Side-chain swaps in a minibinder against a Streptomyces PadR domain

A binder for this site had to cover exposed nonpolar surface while accommodating the arginines around it, whose charges are costly to remove from water without a partner. The target was a transcription regulator PadR N-terminal domain-containing protein from Streptomyces, and the binder was a helical miniprotein of 93 residues. All structures came from modelling, and their binding outcomes were computed rather than measured.

Target sequence: MSYPFRVTDATVDVVEALLSGDDELYGLKIAKSINRPSGSVVPILMRLEACGWVLSEWEQDGAVRGPRRRFYRLHADHVAEARRLVSERKTAPKKAHSGILQPGLGGAR

Starting binder: MPGLEKMSADEQHALLDRLFAEFKSRARSLSSEDLVYFSEKIIDQLQEVVAVVIRKYKGKDPAIIEKAFDIYDASHEAIDRIVEEIAEERAAQ

Folding the sequences together gives this model.
């Protein structure tokens, strides 16, 4: 199956975080949960939004001090593909890779 | 930023360039604390413009979106480098 984006370990980590079911995911929160810099994570989220896998919206609460947060979620039409993507990495043959919790057969990414 | 969605693709790309130019023009005049704050604010504004470009052109013209990402990536990298350079210069004084 080809994907509308380059499949990197960072991208799969972001997709896996989006599958968690948390409905208040913003870029820094995702970055912390997968132990990656937000500067790496936000461009991935934007690219996933560009291809239609991710939806985002600004925080609407007027009581919040500081910069508005941008919330992200998987589009329902792509959840099954997202689960397959994560599953394919877990079964790919390769050594453990930084940022991968459980390596599959053979693939380093 | 009001009026972003009404801008043409060329105007939106040019706005990304103008935001970076604004950063460059002011960076050295700011205290170290204000420089960090200003860099973060500019990066947030760059992200806002790209988000509007995505929303407007998703499913239409991917080259417009790709160009916005190219400008954003180059600008973000340059902002980070300039902040680091200024910090190193000030630590050496």
């Amino acid at each position: 199956m080809s994907y509308p984006f380059r499949v990197t370990d960072a991208t799969v980590d972001v997709v896996e975080a989006l599958l968690s079911g948390d409905d208040e995911l913003y870029g820094l929160k995702i970055a912390k949960s997968i132990n990656r810099p937000s500067g790496s994570v936000v461009p991935i989220l934007m690219r996933l939004e560009a291809c239609g896998w991710v939806l985002s919206e600004w925080e609407q609460d007027g009581a919040v001090r500081g910069p508005r947060r941008r919330f992200y979620r998987l589009h329902a039409d792509h959840v099954a593909e997202a689960r397959r993507l994560v599953s394919e990495r877990k079964t790919a043959p390769k050594k453990a890779h930084s940022g991968i919790l459980q390596p599959g057969l053979g693939g380093a990414r | 930023m009001p009026g972003l969605e009404k801008m043409s693709a060329d105007e939106q790309h040019a706005l990304l360039d103008r935001l970076f130019a604004e950063f460059k023009s002011r960076a050295r005049s700011l205290s170290s604390e204000d420089l960090v704050y200003f860099s973060e604010k500019i990066i947030d504004q760059l992200q806002e413009v790209v988000a509007v470009v995505i929303r407007k052109y998703k499913g239409k013209d991917p080259a417009i979106i790709e160009k916005a990402f190219d400008i954003y990536d180059a600008s973000h990298e340059a902002i980070d480098r300039i902040v680091e350079e200024i910090a190193e210069e000030r630590a050496a004084q």

Initially, Val50 and Ile54 on the binder's second helix and Phe69 on its third gathered around target Met46, while binder Asp73 formed a salt bridge with target Arg47. Each mutant was made from the best binder so far, called the working design, and compared with it. Swaps always refer to binder residues.

1. When Val50Phe/Phe69Tyr was made, predicted recognition of the target deteriorated. Both original side chains had rested on target Met46, and binder Phe69 also on target Arg47. The mutant could not be placed reliably on the target. Enlarging two neighbours of one methionine may have crowded it, although neither swap was tested alone.

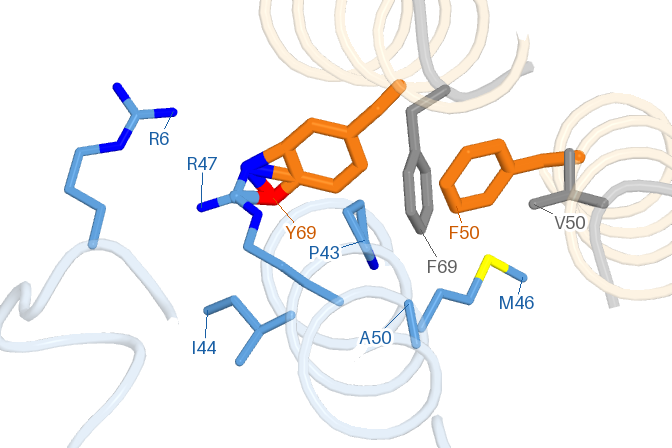
Val50Phe/Phe69Tyr is shown near target Pro43, Met46, Arg47 and Ala50, with old side chains gray, new ones orange and target residues blue. Dashes in these pictures mark polar contacts in a single prediction; the description keeps to bonds found in a majority of the models.

2. Due to Asp73Leu/His76Asn, the modelled interaction was undermined. On the binder's third helix, Asp73 had paired with target Arg47, and His76 had grazed target Gly39. No dependable binding geometry emerged. Leucine could not have kept the salt bridge, a plausible cost that was inseparable from the effect of replacing histidine.

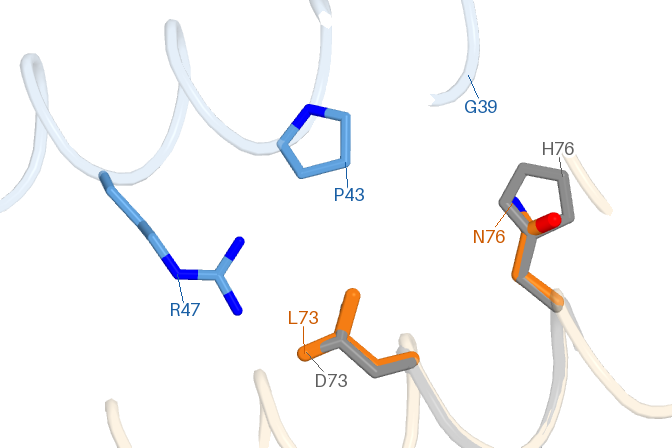
Asp73Leu/His76Asn is laid onto the earlier pose beside target Gly39, Pro43 and Arg47.

3. With the working design as the baseline, Pro62Leu/Glu77Arg lowered predicted affinity. Neither of these third-helix positions had made lasting contact with the target, and the mutant's placement was uncertain, so the contacts did not explain the result.

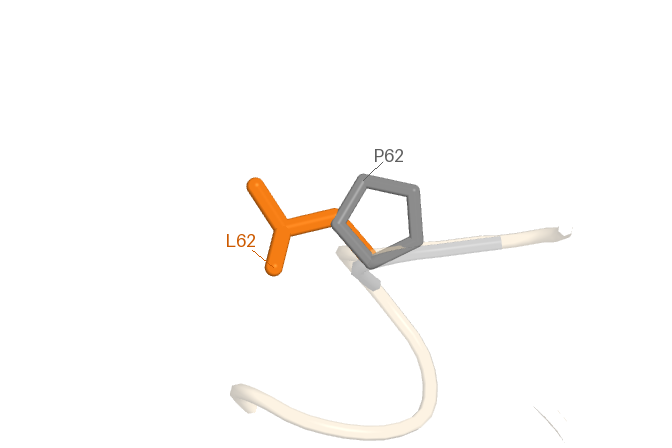
Pro62Leu is shown with no target residue close enough to be drawn.

4. Predicted binding after Phe69Asp was worse than that of the working design. The phenyl ring had lain against target Met46 and Arg47, whereas the mutant found no convincing fit. Although aspartate can pair with arginine, this single swap suggested that the position needed nonpolar surface to cover the methionine.

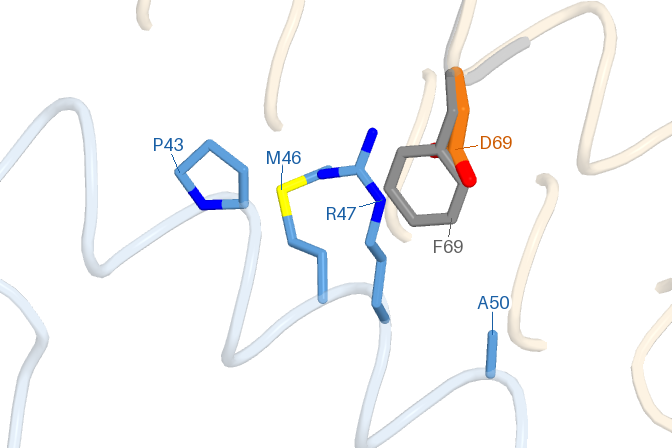
Phe69Asp is overlaid on the earlier pose among target Pro43, Met46, Arg47 and Ala50.

5. When Glu77Lys was made alone, computed recognition deteriorated. The glutamate had no regular partner, and the lysine mutant's orientation was unresolved, leaving no contact to account for the decline. Reversing a negative charge may have been unfavorable toward an arginine-bearing surface, which would also fit the third mutant.

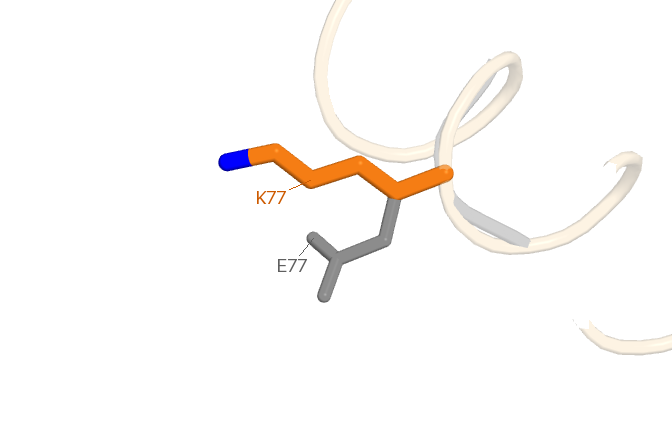
Glu77Lys is laid onto the earlier pose, with no target residue near enough to appear.

6. Due to Gln47Tyr/Glu77Lys, the predicted interaction was weakened. Binder Gln47, on the second helix, had made only glancing contact with target Val42 and Met46, and the tyrosine's contacts could not be established. Because the lysine swap was unfavorable alone, this mutant showed only that tyrosine did not rescue it.

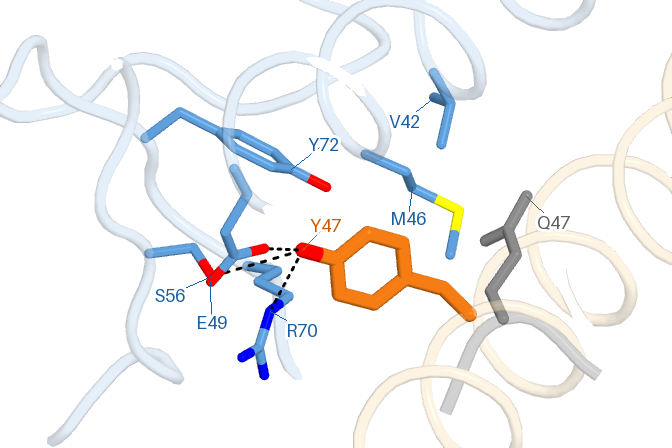
Gln47Tyr is shown with target residues including Val42, Met46, Arg70 and Tyr72.

7. Relative to the working design, Ile54Leu/Arg55Tyr lowered expected affinity. Binder Ile54 had touched target Met46 and Ala50, while binder Arg55 had stood near the like charge of target Arg70. The mutant gave no trustworthy complex. Any relief of repulsion may have been outweighed by altered packing, but the two effects were not separated.

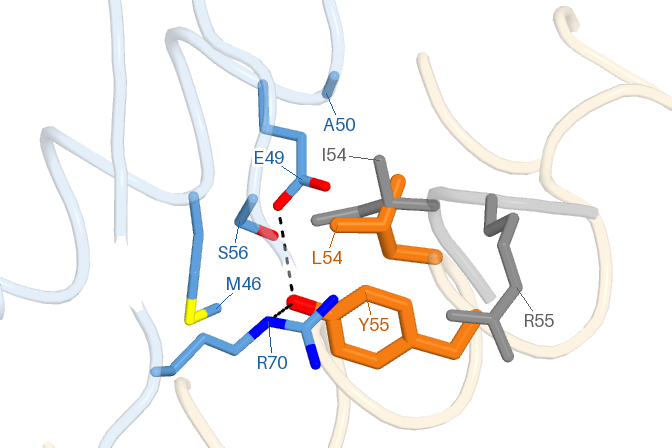
Ile54Leu/Arg55Tyr is shown near target Met46, Glu49, Ala50 and Arg70.

8. Modelled binding after Ile54Pro/Phe69Leu was worse than that of the working design. Both replaced residues had helped cover target Met46, and no clear arrangement took the place of theirs. Proline lacks the amide hydrogen needed for a helical hydrogen bond and probably disturbed the second helix, so the result said little about leucine.

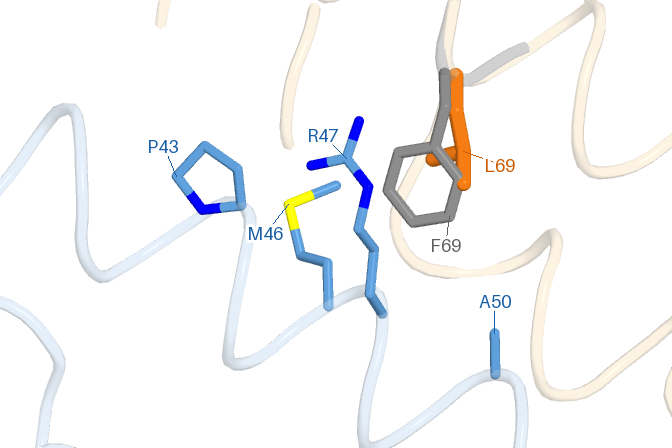
Phe69Leu is superimposed on the earlier pose with target Pro43, Met46, Arg47 and Ala50.

9. When Asp44Glu/Asp73Glu was made, predicted recognition improved. On the second helix, binder Asp44 had lacked a consistent partner. Glutamate, one methylene longer, lay against target Trp58, Pro67 and Arg68, forming both a salt bridge with that arginine and a hydrogen bond to its backbone. Binder residue 73 exchanged its salt bridge to target Arg47 for contact with target Pro43. The binder also shifted, bringing its Tyr37 against target Gly66 and Pro67 and its Glu40 against the same proline. Reaching this loop probably supplied the gain, though neither swap was isolated. Both entered the working design.

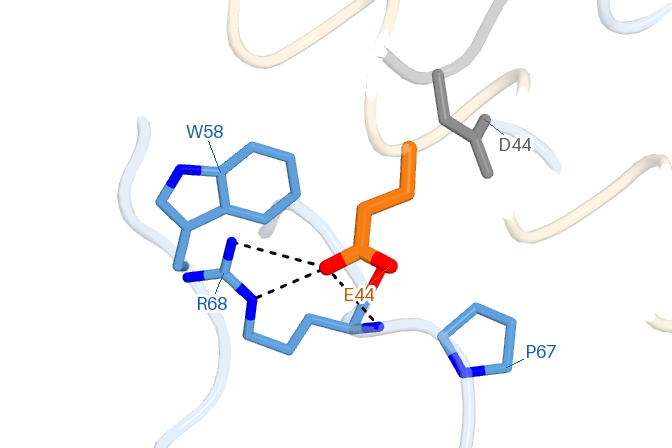
Asp44Glu is shown beside target Trp58, Pro67 and Arg68.

10. Due to Glu44Tyr/His76Tyr, the computed interaction was severely undermined. In the working design, binder Glu44 held the target loop, while binder His76 sat against target Ser38 and Gly39 and hydrogen-bonded to the serine. The mutant had no credible docking position. Tyrosine could not supply the glutamate's charge, and its bulk may have suited neither site.

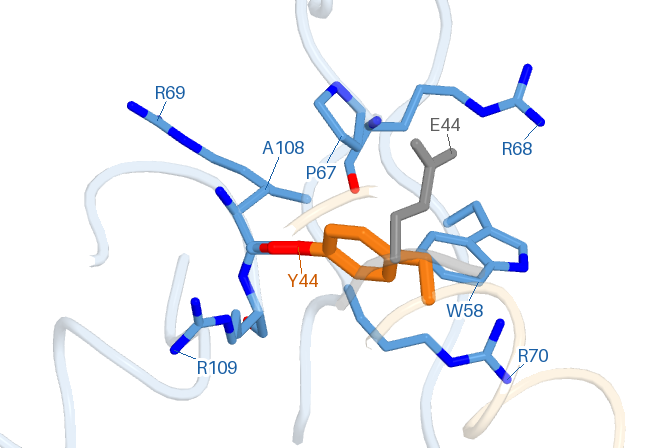
Glu44Tyr is shown with target residues including Trp58, Pro67, Arg68 and Arg70.

11. With the working design as the baseline, Glu40Leu/Glu44Gln sharply lowered predicted affinity. Both glutamates had touched target Pro67, and their replacements could not be located with confidence. Glutamine keeps glutamate's length but lacks its charge, which pointed to the salt bridge with target Arg68 as important, although the leucine may have shared responsibility.

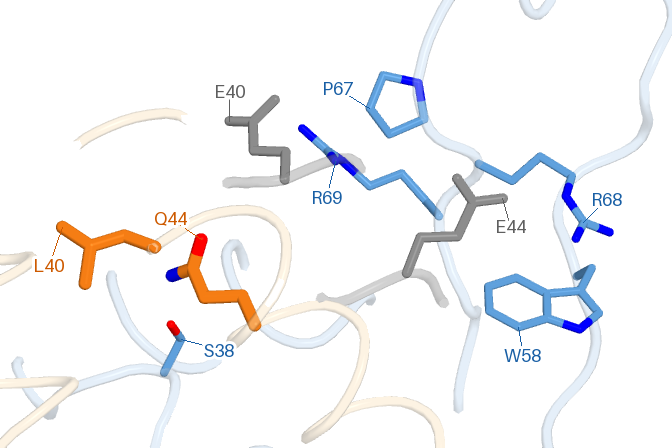
Glu40Leu/Glu44Gln is laid onto the earlier pose near target Trp58, Pro67 and Arg68.

12. Expected binding after Glu73Phe/Glu77Lys was far worse than that of the working design. Binder Glu73 had rested on target Pro43, and binder Glu77 by then touched target Gly39. The mutant's binding mode was undetermined. Removing two acids and adding a base plausibly spoiled the charge match with the site, and the ring may also have fitted poorly.

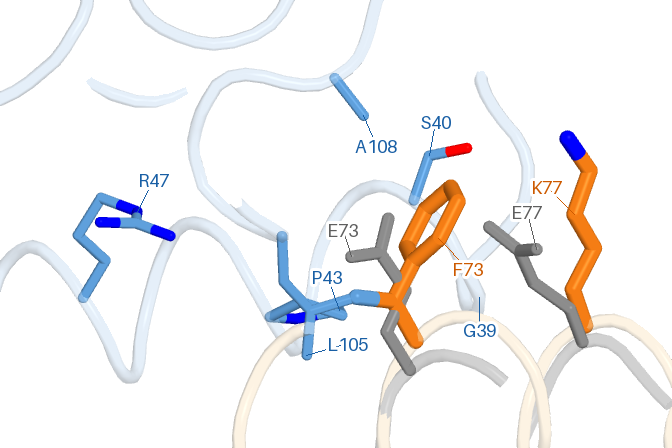
Glu73Phe/Glu77Lys is shown near target Gly39, Ser40, Pro43 and Arg47.

13. When Glu66Asp/Phe69Met was made, modelled recognition improved greatly. Binder Glu66, on the third helix, had formed a salt bridge with target Arg47, which the shorter aspartate only brushed. Methionine kept the ring's contacts with target Met46 and Arg47, while binder Glu77 lost touch with target Gly39. These contacts did not explain so large a gain. A flexible chain may have fitted better than a rigid ring, but the credit belonged to the pair, and both swaps were carried forward.

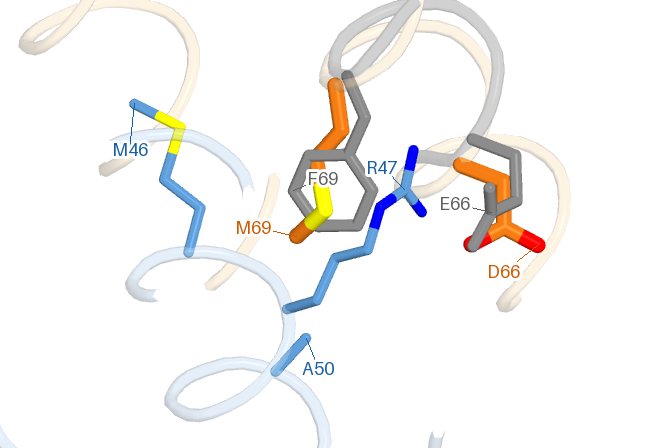
Glu66Asp/Phe69Met is shown beside target Met46, Arg47 and Ala50.

14. Due to Ile54Val, the predicted interaction was greatly weakened. Isoleucine had spanned target Met46, Glu49 and Ala50, whereas valine reached only the alanine. Elsewhere, binder Glu48 parted from target Trp58. Since both side chains are nonpolar and beta-branched, the loss of one carbon's reach was the likely cause.

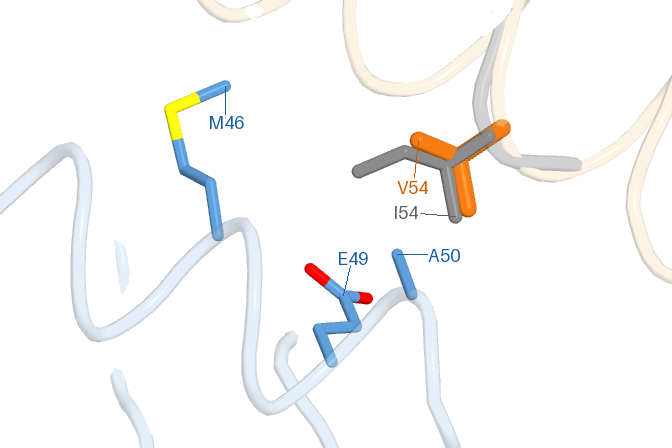
Ile54Val is shown with target Met46, Glu49 and Ala50.

15. Against the working design, Glu33Asp/Glu44Leu lowered computed affinity by a wide margin. Binder position 33, on the second helix, made no persistent contact in either form. Leucine at 44 still touched target Pro67 but gave up target Trp58 and every interaction with target Arg68. Three other binder residues lost contacts: Lys41 with target Pro67, Gln47 its hydrogen bond to target Tyr72, and Glu48 its salt bridge to target Arg68. Binder Met69 gained contact with target Pro43, evidently too little to compensate. The glutamate at 44 thus appeared to support a wider polar network.

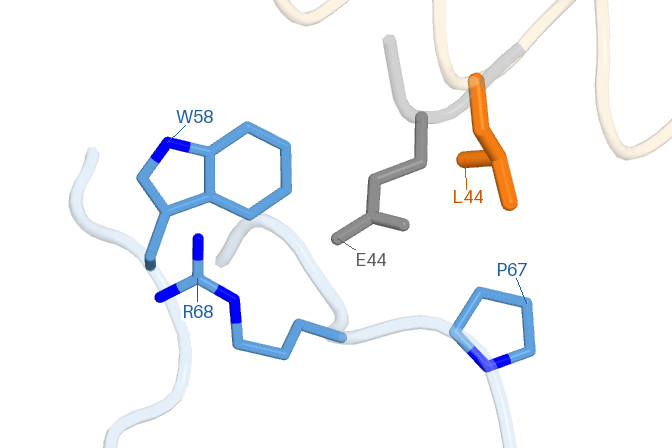
Glu44Leu is shown beside target Trp58, Pro67 and Arg68.

16. Predicted binding after Ala51Trp/Met69Trp was far worse than that of the working design. Binder Ala51, on the second helix, had scarcely reached target Arg70, and binder Met69 had lain on target Met46 and Arg47. No reliable complex was obtained. Two indole rings probably exceeded the available room, though either might have done so alone.

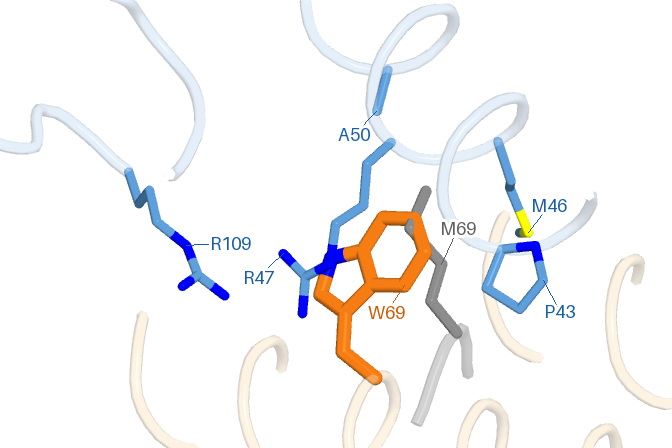
Met69Trp is shown near target Pro43, Met46, Arg47 and Ala50.

17. When Met69Ile was made, predicted recognition improved. Isoleucine retained the contacts with target Met46 and Arg47 and added one with target Pro43. Its compact, branched shape seemed to suit this helical surface, and it may have given up less freedom on binding than methionine. The swap was kept.

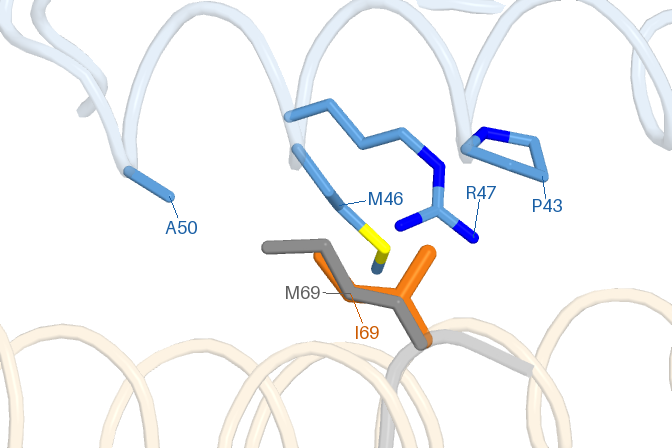
Met69Ile is shown among target Pro43, Met46, Arg47 and Ala50.

The best design of the series carried Asp44Glu/Glu66Asp/Phe69Ile/Asp73Glu. Its interface was modelled with confidence, and its predicted binding was far better than that of the starting binder.

Final binder: MPGLEKMSADEQHALLDRLFAEFKSRARSLSSEDLVYFSEKIIEQLQEVVAVVIRKYKGKDPAIIDKAIDIYEASHEAIDRIVEEIAEERAAQ

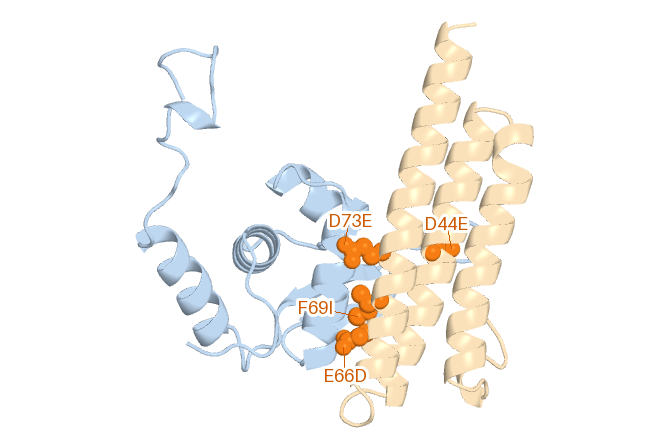
The whole final complex is shown with the target pale blue, the binder pale orange and side chains that differ from the start as orange spheres.

The predictions favored a closely fitted nonpolar cover for target Met46, supplied by binder Val50, Ile54, Ile69 and Tyr72. Single swaps gave the clearest evidence: isoleucine was preferred to valine at 54 and to methionine at 69. They also favored, on the evidence of paired swaps, a long acidic side chain at binder position 44, able to reach both the charge and the backbone of target Arg68. Binder Glu48 shared that arginine, binder Gln47 hydrogen-bonded to target Tyr72, and binder Tyr37 and Glu40 covered target Pro67.

On the binder's third helix, the favored arrangement had Asp66 and Asp70 both in salt bridges with target Arg47, Glu73 against target Pro43, and His76 hydrogen-bonded to target Ser38. The predictions argued against shortening binder residue 54 or placing aspartate at 69 or lysine at 77. Less directly, they disfavored neutral replacements at 44, proline within the second helix, and larger aromatic rings in and beside the nonpolar cluster.